Scientist: The target is a DUF1311 domain-containing protein from Acinetobacter.
Target sequence: MKKTILLIATTLVCTMSNAAPCFSNNELNKLKEIHKESSEFYSRVKFDCKSTNQVAQKICKSQEHKLIAEVQLRTGIYDYENATHTELTGNAYKSEYSSSFKWITQRYDNCSQLKSSLIEIMSTSIWAN
Starting binder sequence: LTEAQKRLLRDFLSSVRLGIRLKQRIENDGDPNDEEEAALIARIVRFLRAVRDEIEEYGGPAYMARWDRAIAILA

Predicted structure:
Amino acid sequence: MKKTILLIATTLVCTMSNAAPCFSNNELNKLKEIHKESSEFYSRVKFDCKSTNQVAQKICKSQEHKLIAEVQLRTGIYDYENATHTELTGNAYKSEYSSSFKWITQRYDNCSQLKSSLIEIMSTSIWAN
Amino acid sequence: LTEAQKRLLRDFLSSVRLGIRLKQRIENDGDPNDEEEAALIARIVRFLRAVRDEIEEYGGPAYMARWDRAIAILA
């Protein structure tokens, strides 16, 4: 499959070696709002950009991917706590974080997958009410 | 909806997402915690089966579509 690079609201005067932005400005602003809302109670859950994992390093070079990944981590921790009626602390937290982080870094999403993730987050998000 | 019904719908959505994530994790790499994760998936399936009627009644067609998909994946 050809890699599709879509530049919205920008000219093709300048091409970059990195991936083009996946989201429109409106989509990115909505993602930033959701990420900010997730920080009210889950700011302790941060995507580990100091990891030596190569996929994690790629994720952290993209604001869009990092924001999605961090919201996904926070949603995953919330879902575990809510589904099991527990509060994750100490080693249990570290174990669940590590599992969720591994799951995210085993899948480097393309723009289509990132857009699908944003739509799912918006339509069923605990962060959006 | 009452607060209890809203809480049930939230618990349901969390359970569906967790279950699918655990299933994918097991299938993709044989996680060292596979036995614990499989037990948790089984617990989730029992919960989903127990609340099917409430999810249909309180959540409507959109939530039932998620229920059907979750059972197809997890059970």
Everything said here about structure or binding comes from computed predictions, not from measurements. The first mutant carries R10D on the binder's helix 1 and F47K on helix 2. In the parent, R10 makes only a backbone hydrogen bond to the target's N82, and F47 has no steady contact. What happens?

Colleague: The mutant scores above the parent, so both replacements are carried forward. D10 now hydrogen-bonds to the target's Y78 and N82, and K47 to the backbone of the target's A83. Binder D11 switches its bond from N82 to the target's H85. A likely reason is that two polar side chains now find polar partners, though the pair can't be split into separate credits.

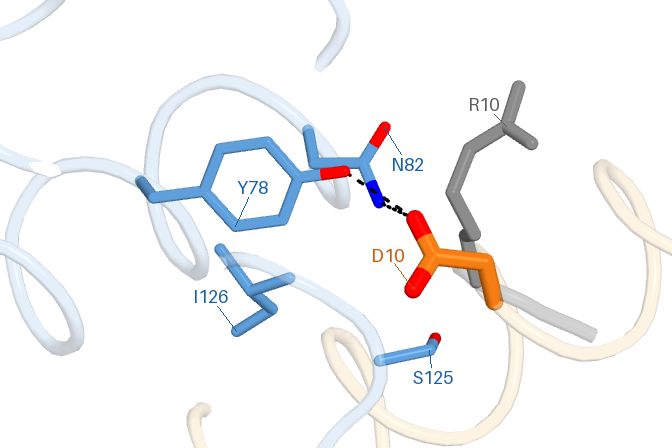
Close-up of R10D, with the old side chain in gray, the new one in orange and target residues including Y78 and N82 in blue. Only one of the repeated predictions is pictured each time, with dashes for its possible hydrogen bonds; some don't hold up in repeat predictions, and the text doesn't count them.

Scientist: Next, S14L on helix 1 with K47T on helix 2. S14 hydrogen-bonds to the target's D79 and N82 and sits against them and A83. K47 holds the A83 backbone.

Colleague: This pair is predicted to weaken binding severely, and the parent stays. The model gives no reliable placement for the mutant, so there are no new contacts to read. Leucine is bulkier than serine and can't hydrogen-bond through its side chain, which probably suits D79 and N82 poorly. K47T may contribute too.

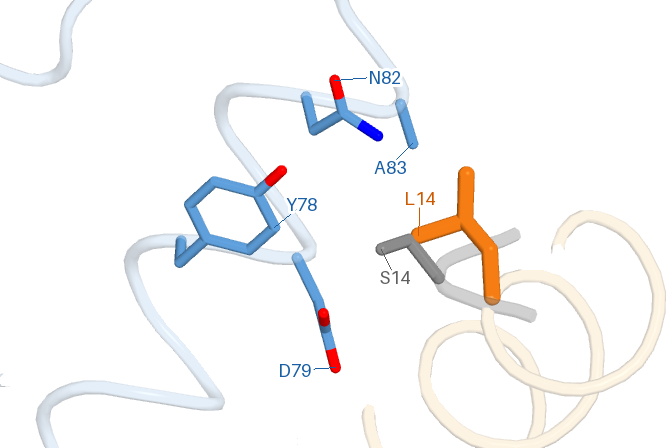
Close-up of S14L beside the target's Y78, D79, N82 and A83.

Scientist: Now L13Q and Q24D, both on helix 1. L13 has no steady contact, and Q24 only grazes the target's W103.

Colleague: The pair is expected to help, and it becomes the new parent. Q13 rests against the target's T124. D24 hydrogen-bonds to W103 and forms a salt bridge with the target's R107, and that match of opposite charges is a plausible part of the gain. Binder R17, which already pairs with the target's D79, also picks up a salt bridge to E120 and a hydrogen bond to T124. Binder S14 loses its contact with A83. Neither replacement is tested alone.

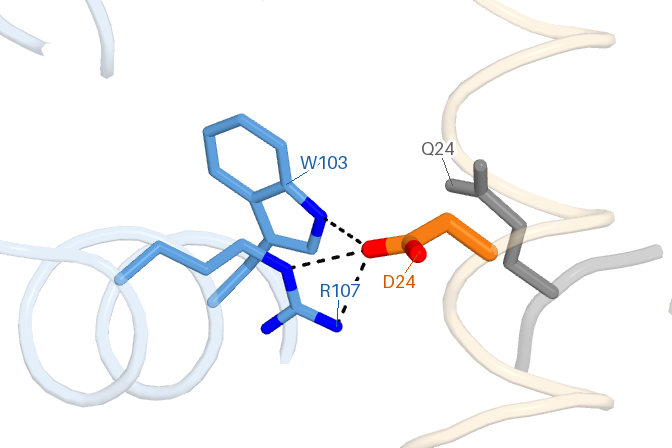
Close-up of Q24D beside the target's W103 and R107.

Scientist: Two neighbors on helix 1 come next: R17L and L18I. R17 has the D79, E120 and T124 contacts you just described, and L18 sits against the target's Y80.

Colleague: The calculation strongly disfavors this one, so the parent is unchanged. No trustworthy interface comes out of the model. Leucine has no charge to offer D79 and E120, which probably matters. Isoleucine is about as large and greasy as leucine, so its share is harder to judge.

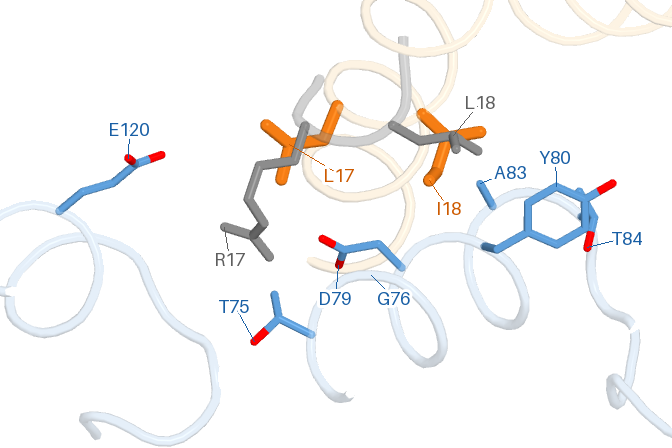
Close-up of R17L and L18I, with target residues including D79, Y80 and E120.

Scientist: What about L18I again, this time with R21S? R21, also on helix 1, hydrogen-bonds to the backbone of the target's G76, lies against it, and forms a salt bridge with E96.

Colleague: It scores far below the parent, which remains in place. Once more the mutant's pose is too uncertain to interpret. Serine is short and uncharged, so it can't replace the salt bridge to E96, a likely cost. L18I appears in both of these poor pairs but is never tried alone.

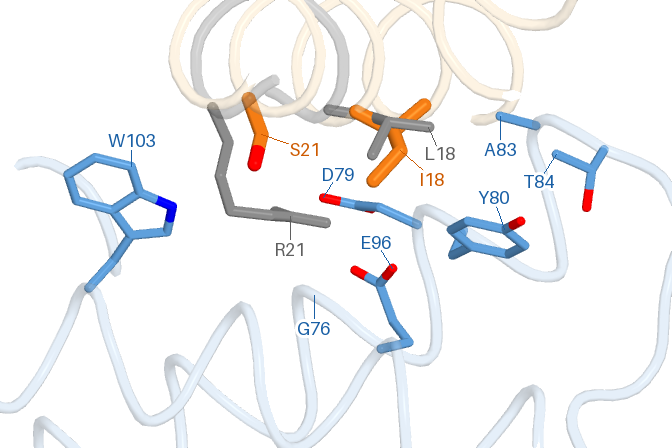
Close-up of L18I and R21S, with target residues including G76, Y80, E96 and W103.

Scientist: Then S14A on helix 1 with R66E on helix 3. S14 still bonds to D79 and N82, and R66 forms a salt bridge with the target's E120.

Colleague: Binding is predicted to weaken greatly, and the parent holds. The modelled arrangement can't be relied on. Both replacements have a plausible cost: alanine can't hydrogen-bond through its side chain, and glutamate puts a negative charge opposite the negative E120. Which matters more is open.

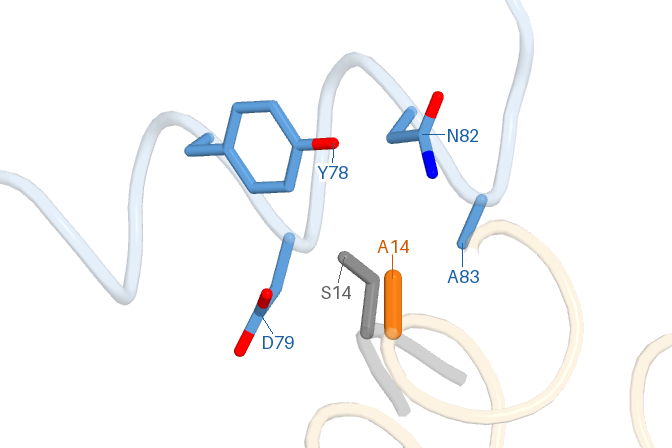
Close-up of S14A beside the target's Y78, D79, N82 and A83.

Scientist: Next is L18A on helix 1 with K47Y on helix 2. L18 sits on Y80, and K47 bonds to the A83 backbone.

Colleague: The pair is computed to be highly unfavorable, so neither replacement is kept. The prediction loses confidence in how the two proteins meet. Alanine is much smaller than leucine and probably covers less of Y80. The effect of tyrosine at 47 can't be separated out.

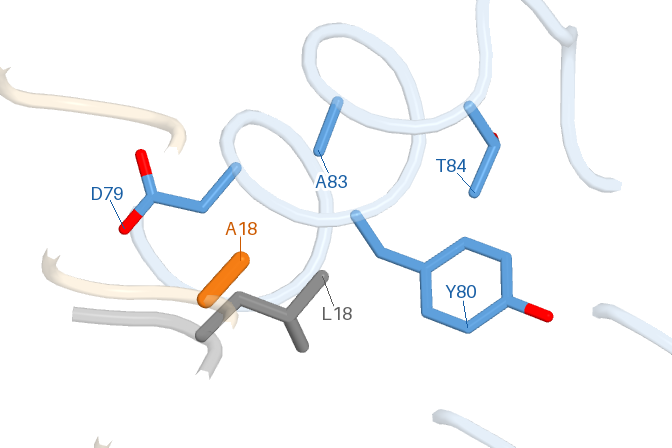
Close-up of L18A beside the target's D79, Y80, A83 and T84.

Scientist: Now S14K and R21Q, both on helix 1. S14 bonds to D79 and N82, while R21 contacts G76 and pairs with E96.

Colleague: This mutant falls far short of the parent, which stays. There is no dependable pose to examine. Lysine's positive charge might seem to suit D79, so charge doesn't explain the result at 14; its greater size might. Glutamine at 21 gives up the charge that pairs with E96.

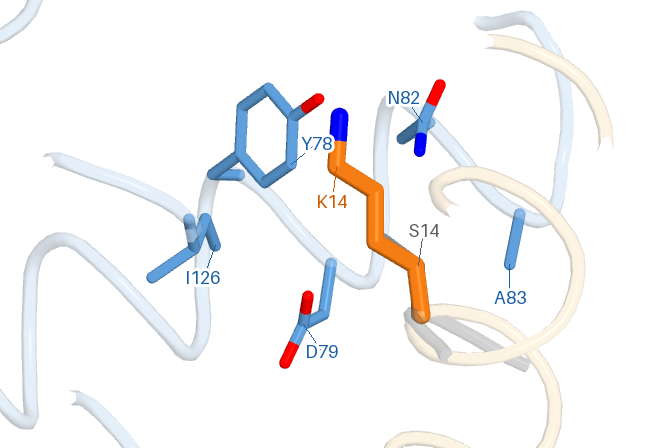
Close-up of S14K, laid onto the earlier design's pose, with target residues including D79 and N82.

Scientist: Back to the two neighbors, as R17N and L18N. R17 reaches D79, E120 and T124, and L18 covers Y80.

Colleague: The predicted loss is large again, and the parent survives. The new side chains can't be placed with confidence. Asparagine is uncharged at 17 and polar at 18, so the pair probably gives up both the salt bridges and the greasy contact with Y80.

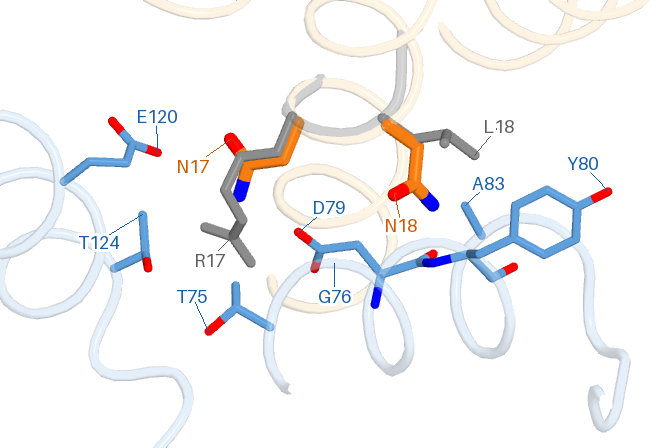
Close-up of R17N and L18N, laid onto the earlier design's pose, with target residues including D79, Y80, E120 and T124.

Scientist: Still on helix 1, S15F and R25M. S15 only brushes the target's A83. R25 forms a salt bridge with E96, sits against S99 and hydrogen-bonds to S100.

Colleague: It scores below the parent, by less than the collapses we've just seen, and isn't kept. Here the contacts are readable: F15 rests on A83 and M25 on W103. Binder R17 touches T75, and R21 touches W103. D10 loses its bonds to Y78 and N82, while D11 gains one to N82. Methionine can't keep the charge pairing with E96, a probable cost.

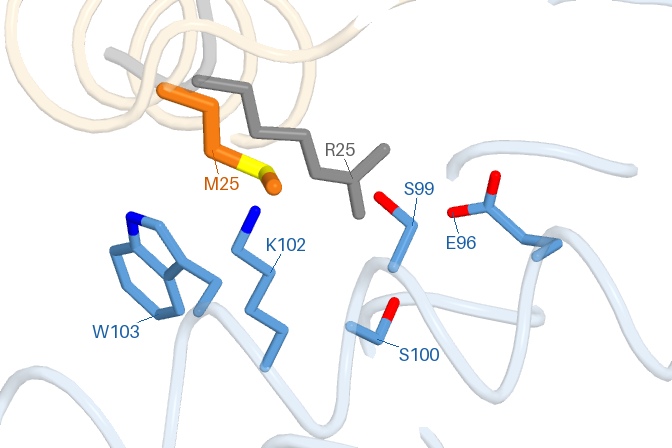
Close-up of R25M beside the target's E96, S99, S100, K102 and W103.

Scientist: D11W and S14D are next, on helix 1. D11 hydrogen-bonds to H85, and S14 to D79 and N82.

Colleague: The calculation disfavors the pair heavily, and the parent stands. No new interface can be described reliably. Aspartate at 14 brings a negative charge to the negative D79, which is likely to repel. Tryptophan at 11 is also a drastic change of size and charge, so the blame can't be assigned.

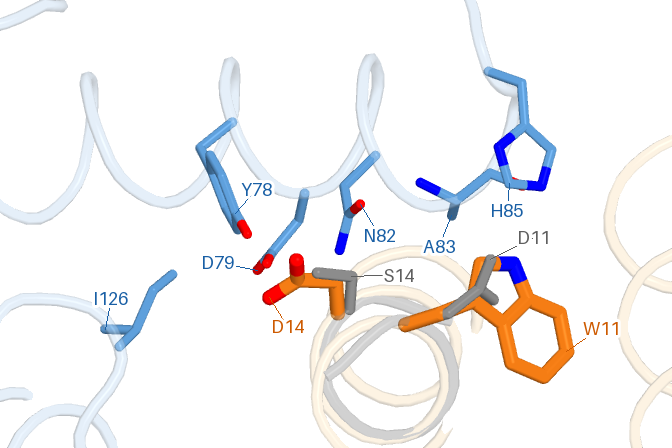
Close-up of D11W and S14D, laid onto the earlier design's pose, with target residues including D79, N82 and H85.

Scientist: Consider K47D on helix 2 with A62E on helix 3. K47 bonds to the A83 backbone, and A62 has no steady contact.

Colleague: This one comes out level with the parent, so the parent is retained. Neither D47 nor E62 makes a steady contact. D11 loses its bond to H85, while binder D31 gains one to the target's S99. The K47 bond therefore looks dispensable, at least in this pairing.

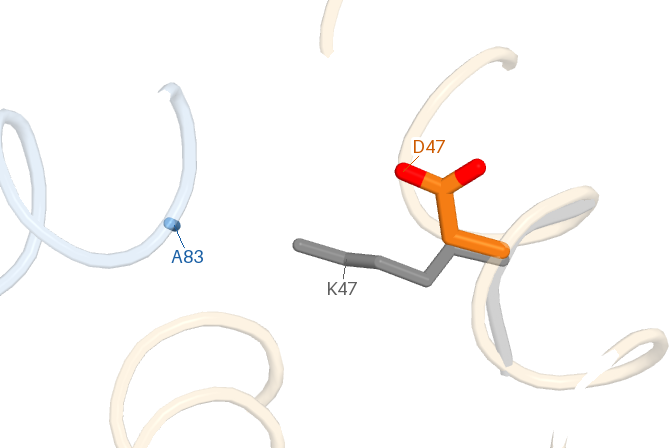
Close-up of K47D beside the target's A83.

Scientist: And D10Q with R25W, on helix 1? D10 bonds to Y78 and N82, and R25 contacts E96, S99 and S100.

Colleague: The pair is expected to hurt, and it's dropped. Q10 keeps only its backbone bond to N82. W25 spreads over the target's K102, W103 and Q106 but loses the salt bridge to E96. Binder R21 moves from G76 to W103 and S100, R17 touches T75, and L40 lets go of T84. As with R25M, the new packing doesn't appear to repay the lost charge pairing, though both tests include a second replacement.

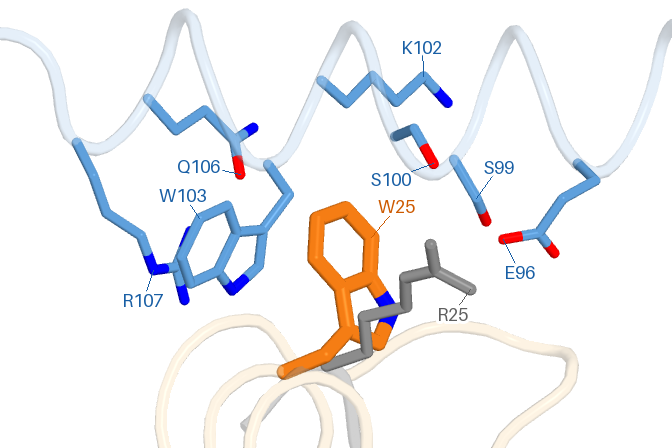
Close-up of R25W, with target residues including E96, S99, K102, W103 and Q106.

Scientist: Now D29E on helix 1 with R43H on helix 2. D29 makes slight contact with K102 and Q106, and R43 with T84.

Colleague: It's computed to be unfavorable, so the parent remains. E29 has only a weak touch on K102 and W103, and H43 has no steady contact. Binder R17 also loses its packing and salt bridge with E120. That loss may explain the drop, but the contacts don't show why such a mild pair would cause it.

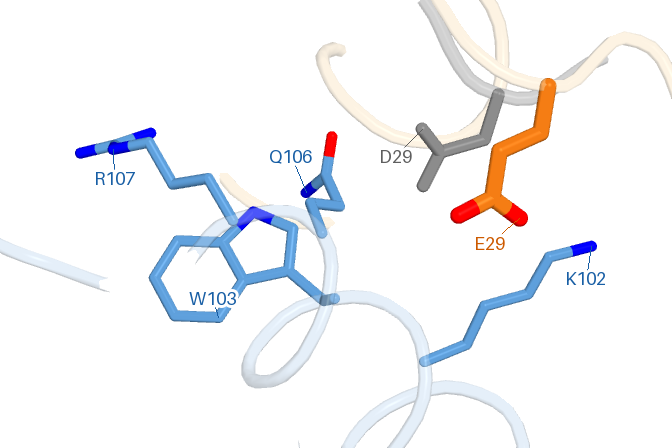
Close-up of D29E beside the target's K102, W103, Q106 and R107.

Scientist: What of R17E on helix 1 with L40Y on helix 2? R17 pairs with D79 and E120 and bonds to T124, and L40 rests on Y80 and T84.

Colleague: Binding is predicted to suffer badly, and the parent is kept. The model can't commit to a pose. Glutamate reverses the charge facing D79 and E120, so repulsion is the likely problem. L40Y can't be judged separately.

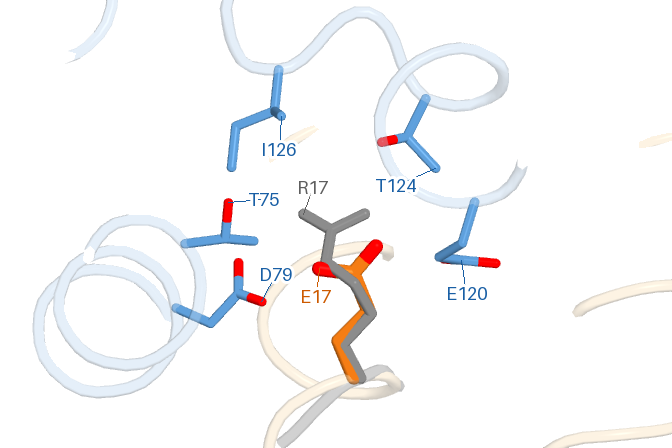
Close-up of R17E, laid onto the earlier design's pose, with target residues including D79, E120 and T124.

Scientist: Next, R21M and E27D on helix 1. R21 contacts G76 and pairs with E96, while E27 has no steady contact.

Colleague: This mutant is predicted to strengthen binding, and it becomes the new parent. M21 now sits against W103, a greasy side chain meeting an aromatic one, which plausibly helps. D27 still touches nothing steadily. Elsewhere on the binder, D29 gains a backbone hydrogen bond to K102, D31 bonds to S99, and N33 bonds to S95. R25 can still pair with E96.

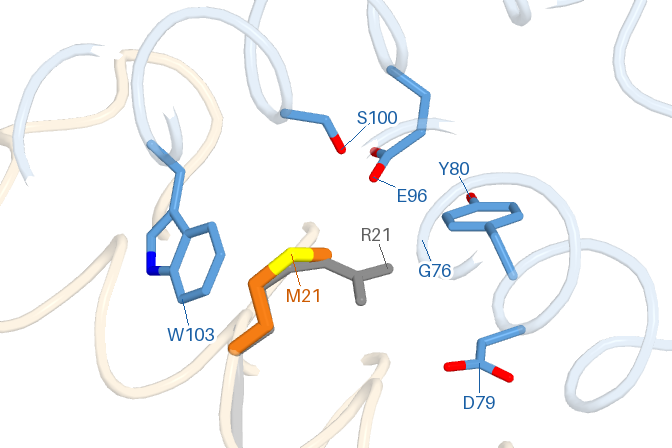
Close-up of R21M, with target residues including G76, E96 and W103.

Scientist: Then D31S, in the loop after helix 1, with K47I on helix 2. D31 bonds to S99, and K47 to the A83 backbone.

Colleague: It ranks far below the parent, which stays. Neither new side chain makes a steady contact. The binder also loses D11's bond to H85, N33's bond to S95 and L40's packing on Y80, while D24 packs on W103. Losing several contacts at once fits the drop, but the two replacements can't be told apart.

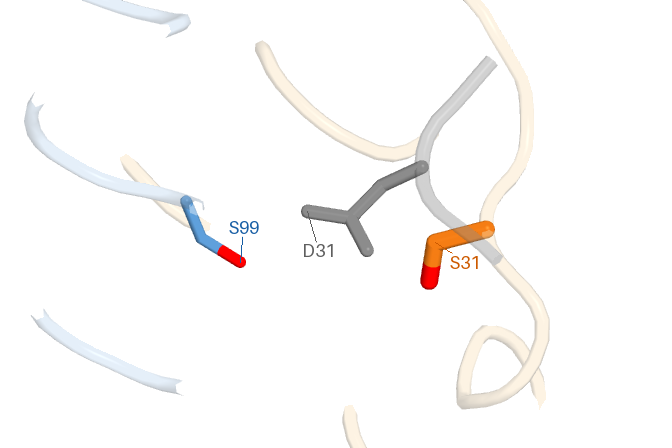
Close-up of D31S beside the target's S99.

Scientist: And S14G with D24N, on helix 1? S14 bonds to D79 and N82. D24 bonds to W103 and pairs with R107.

Colleague: The calculation turns sharply against it, and the parent is unchanged. The interface can't be modelled with confidence. Glycine has no side chain to hydrogen-bond with, and asparagine lacks the charge that pairs with R107. Either loss could matter.

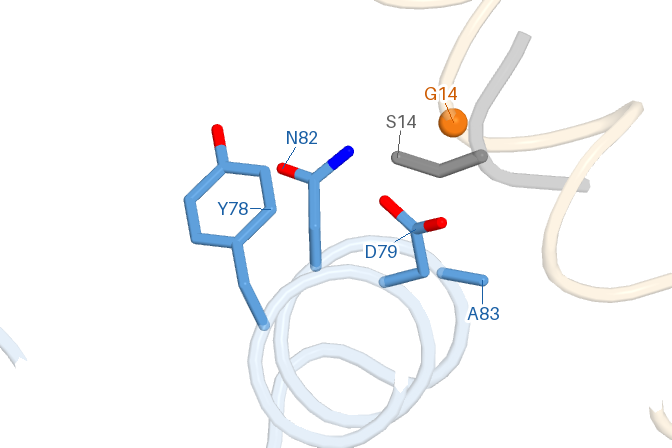
Close-up of S14G beside the target's Y78, D79, N82 and A83.

Scientist: So which design stands at the end?

Colleague: The parent from R21M and E27D, which also carries R10D, F47K, L13Q and Q24D. It is predicted to be far better than the start.
Final binder sequence: LTEAQKRLLDDFQSSVRLGIMLKDRIDNDGDPNDEEEAALIARIVRKLRAVRDEIEEYGGPAYMARWDRAIAILA

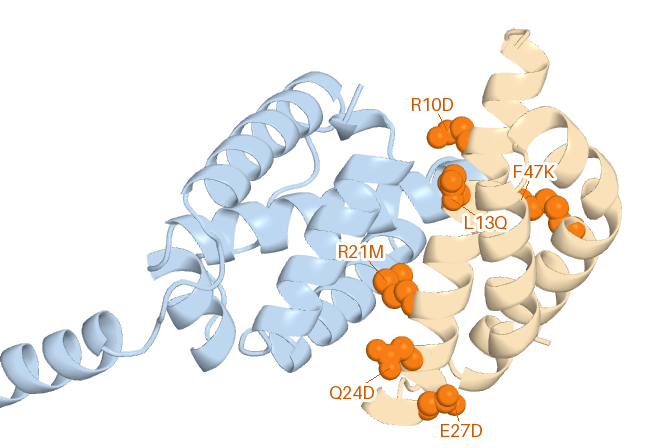
The whole final complex, with the target in pale blue, the binder in pale orange and the side chains that differ from the start as orange spheres.

Scientist: What does this target want from a binder?

Colleague: The predictions favor a first helix that matches the target's charges and keeps a few greasy contacts. Position 17 wants a positive side chain between D79 and E120: leucine, asparagine and glutamate all come with large predicted losses. Position 14 favors serine, small and able to hydrogen-bond to D79 and N82. Leucine, alanine, lysine, aspartate and glycine all fare far worse there, though always alongside another replacement.

Scientist: And the greasy contacts?

Colleague: Leucine at 18, against Y80, is best left alone, since isoleucine, alanine and asparagine all sit in poor pairs. Leucine at 40 also covers Y80. Position 21 is subtler: methionine against W103 appears in a winning pair, while serine and glutamine appear in losing ones.

Scientist: Where else does charge count?

Colleague: Acids at 10 and 24 suit Y78 and N82, and W103 and R107, respectively. Arginine at 25 pairs with E96, and neither methionine nor tryptophan makes up for it. Arginine at 66 faces E120, so an acid there looks risky. In the loop, D31 and N33 reach S99 and S95. Position 47 is less clear: lysine bonds to A83, yet aspartate scores level in its one test. Above all, avoid placing acids against D79 or E120, or trading a salt bridge for packing without checking the cost. Most replacements were tested in pairs, so these are leanings, not proofs.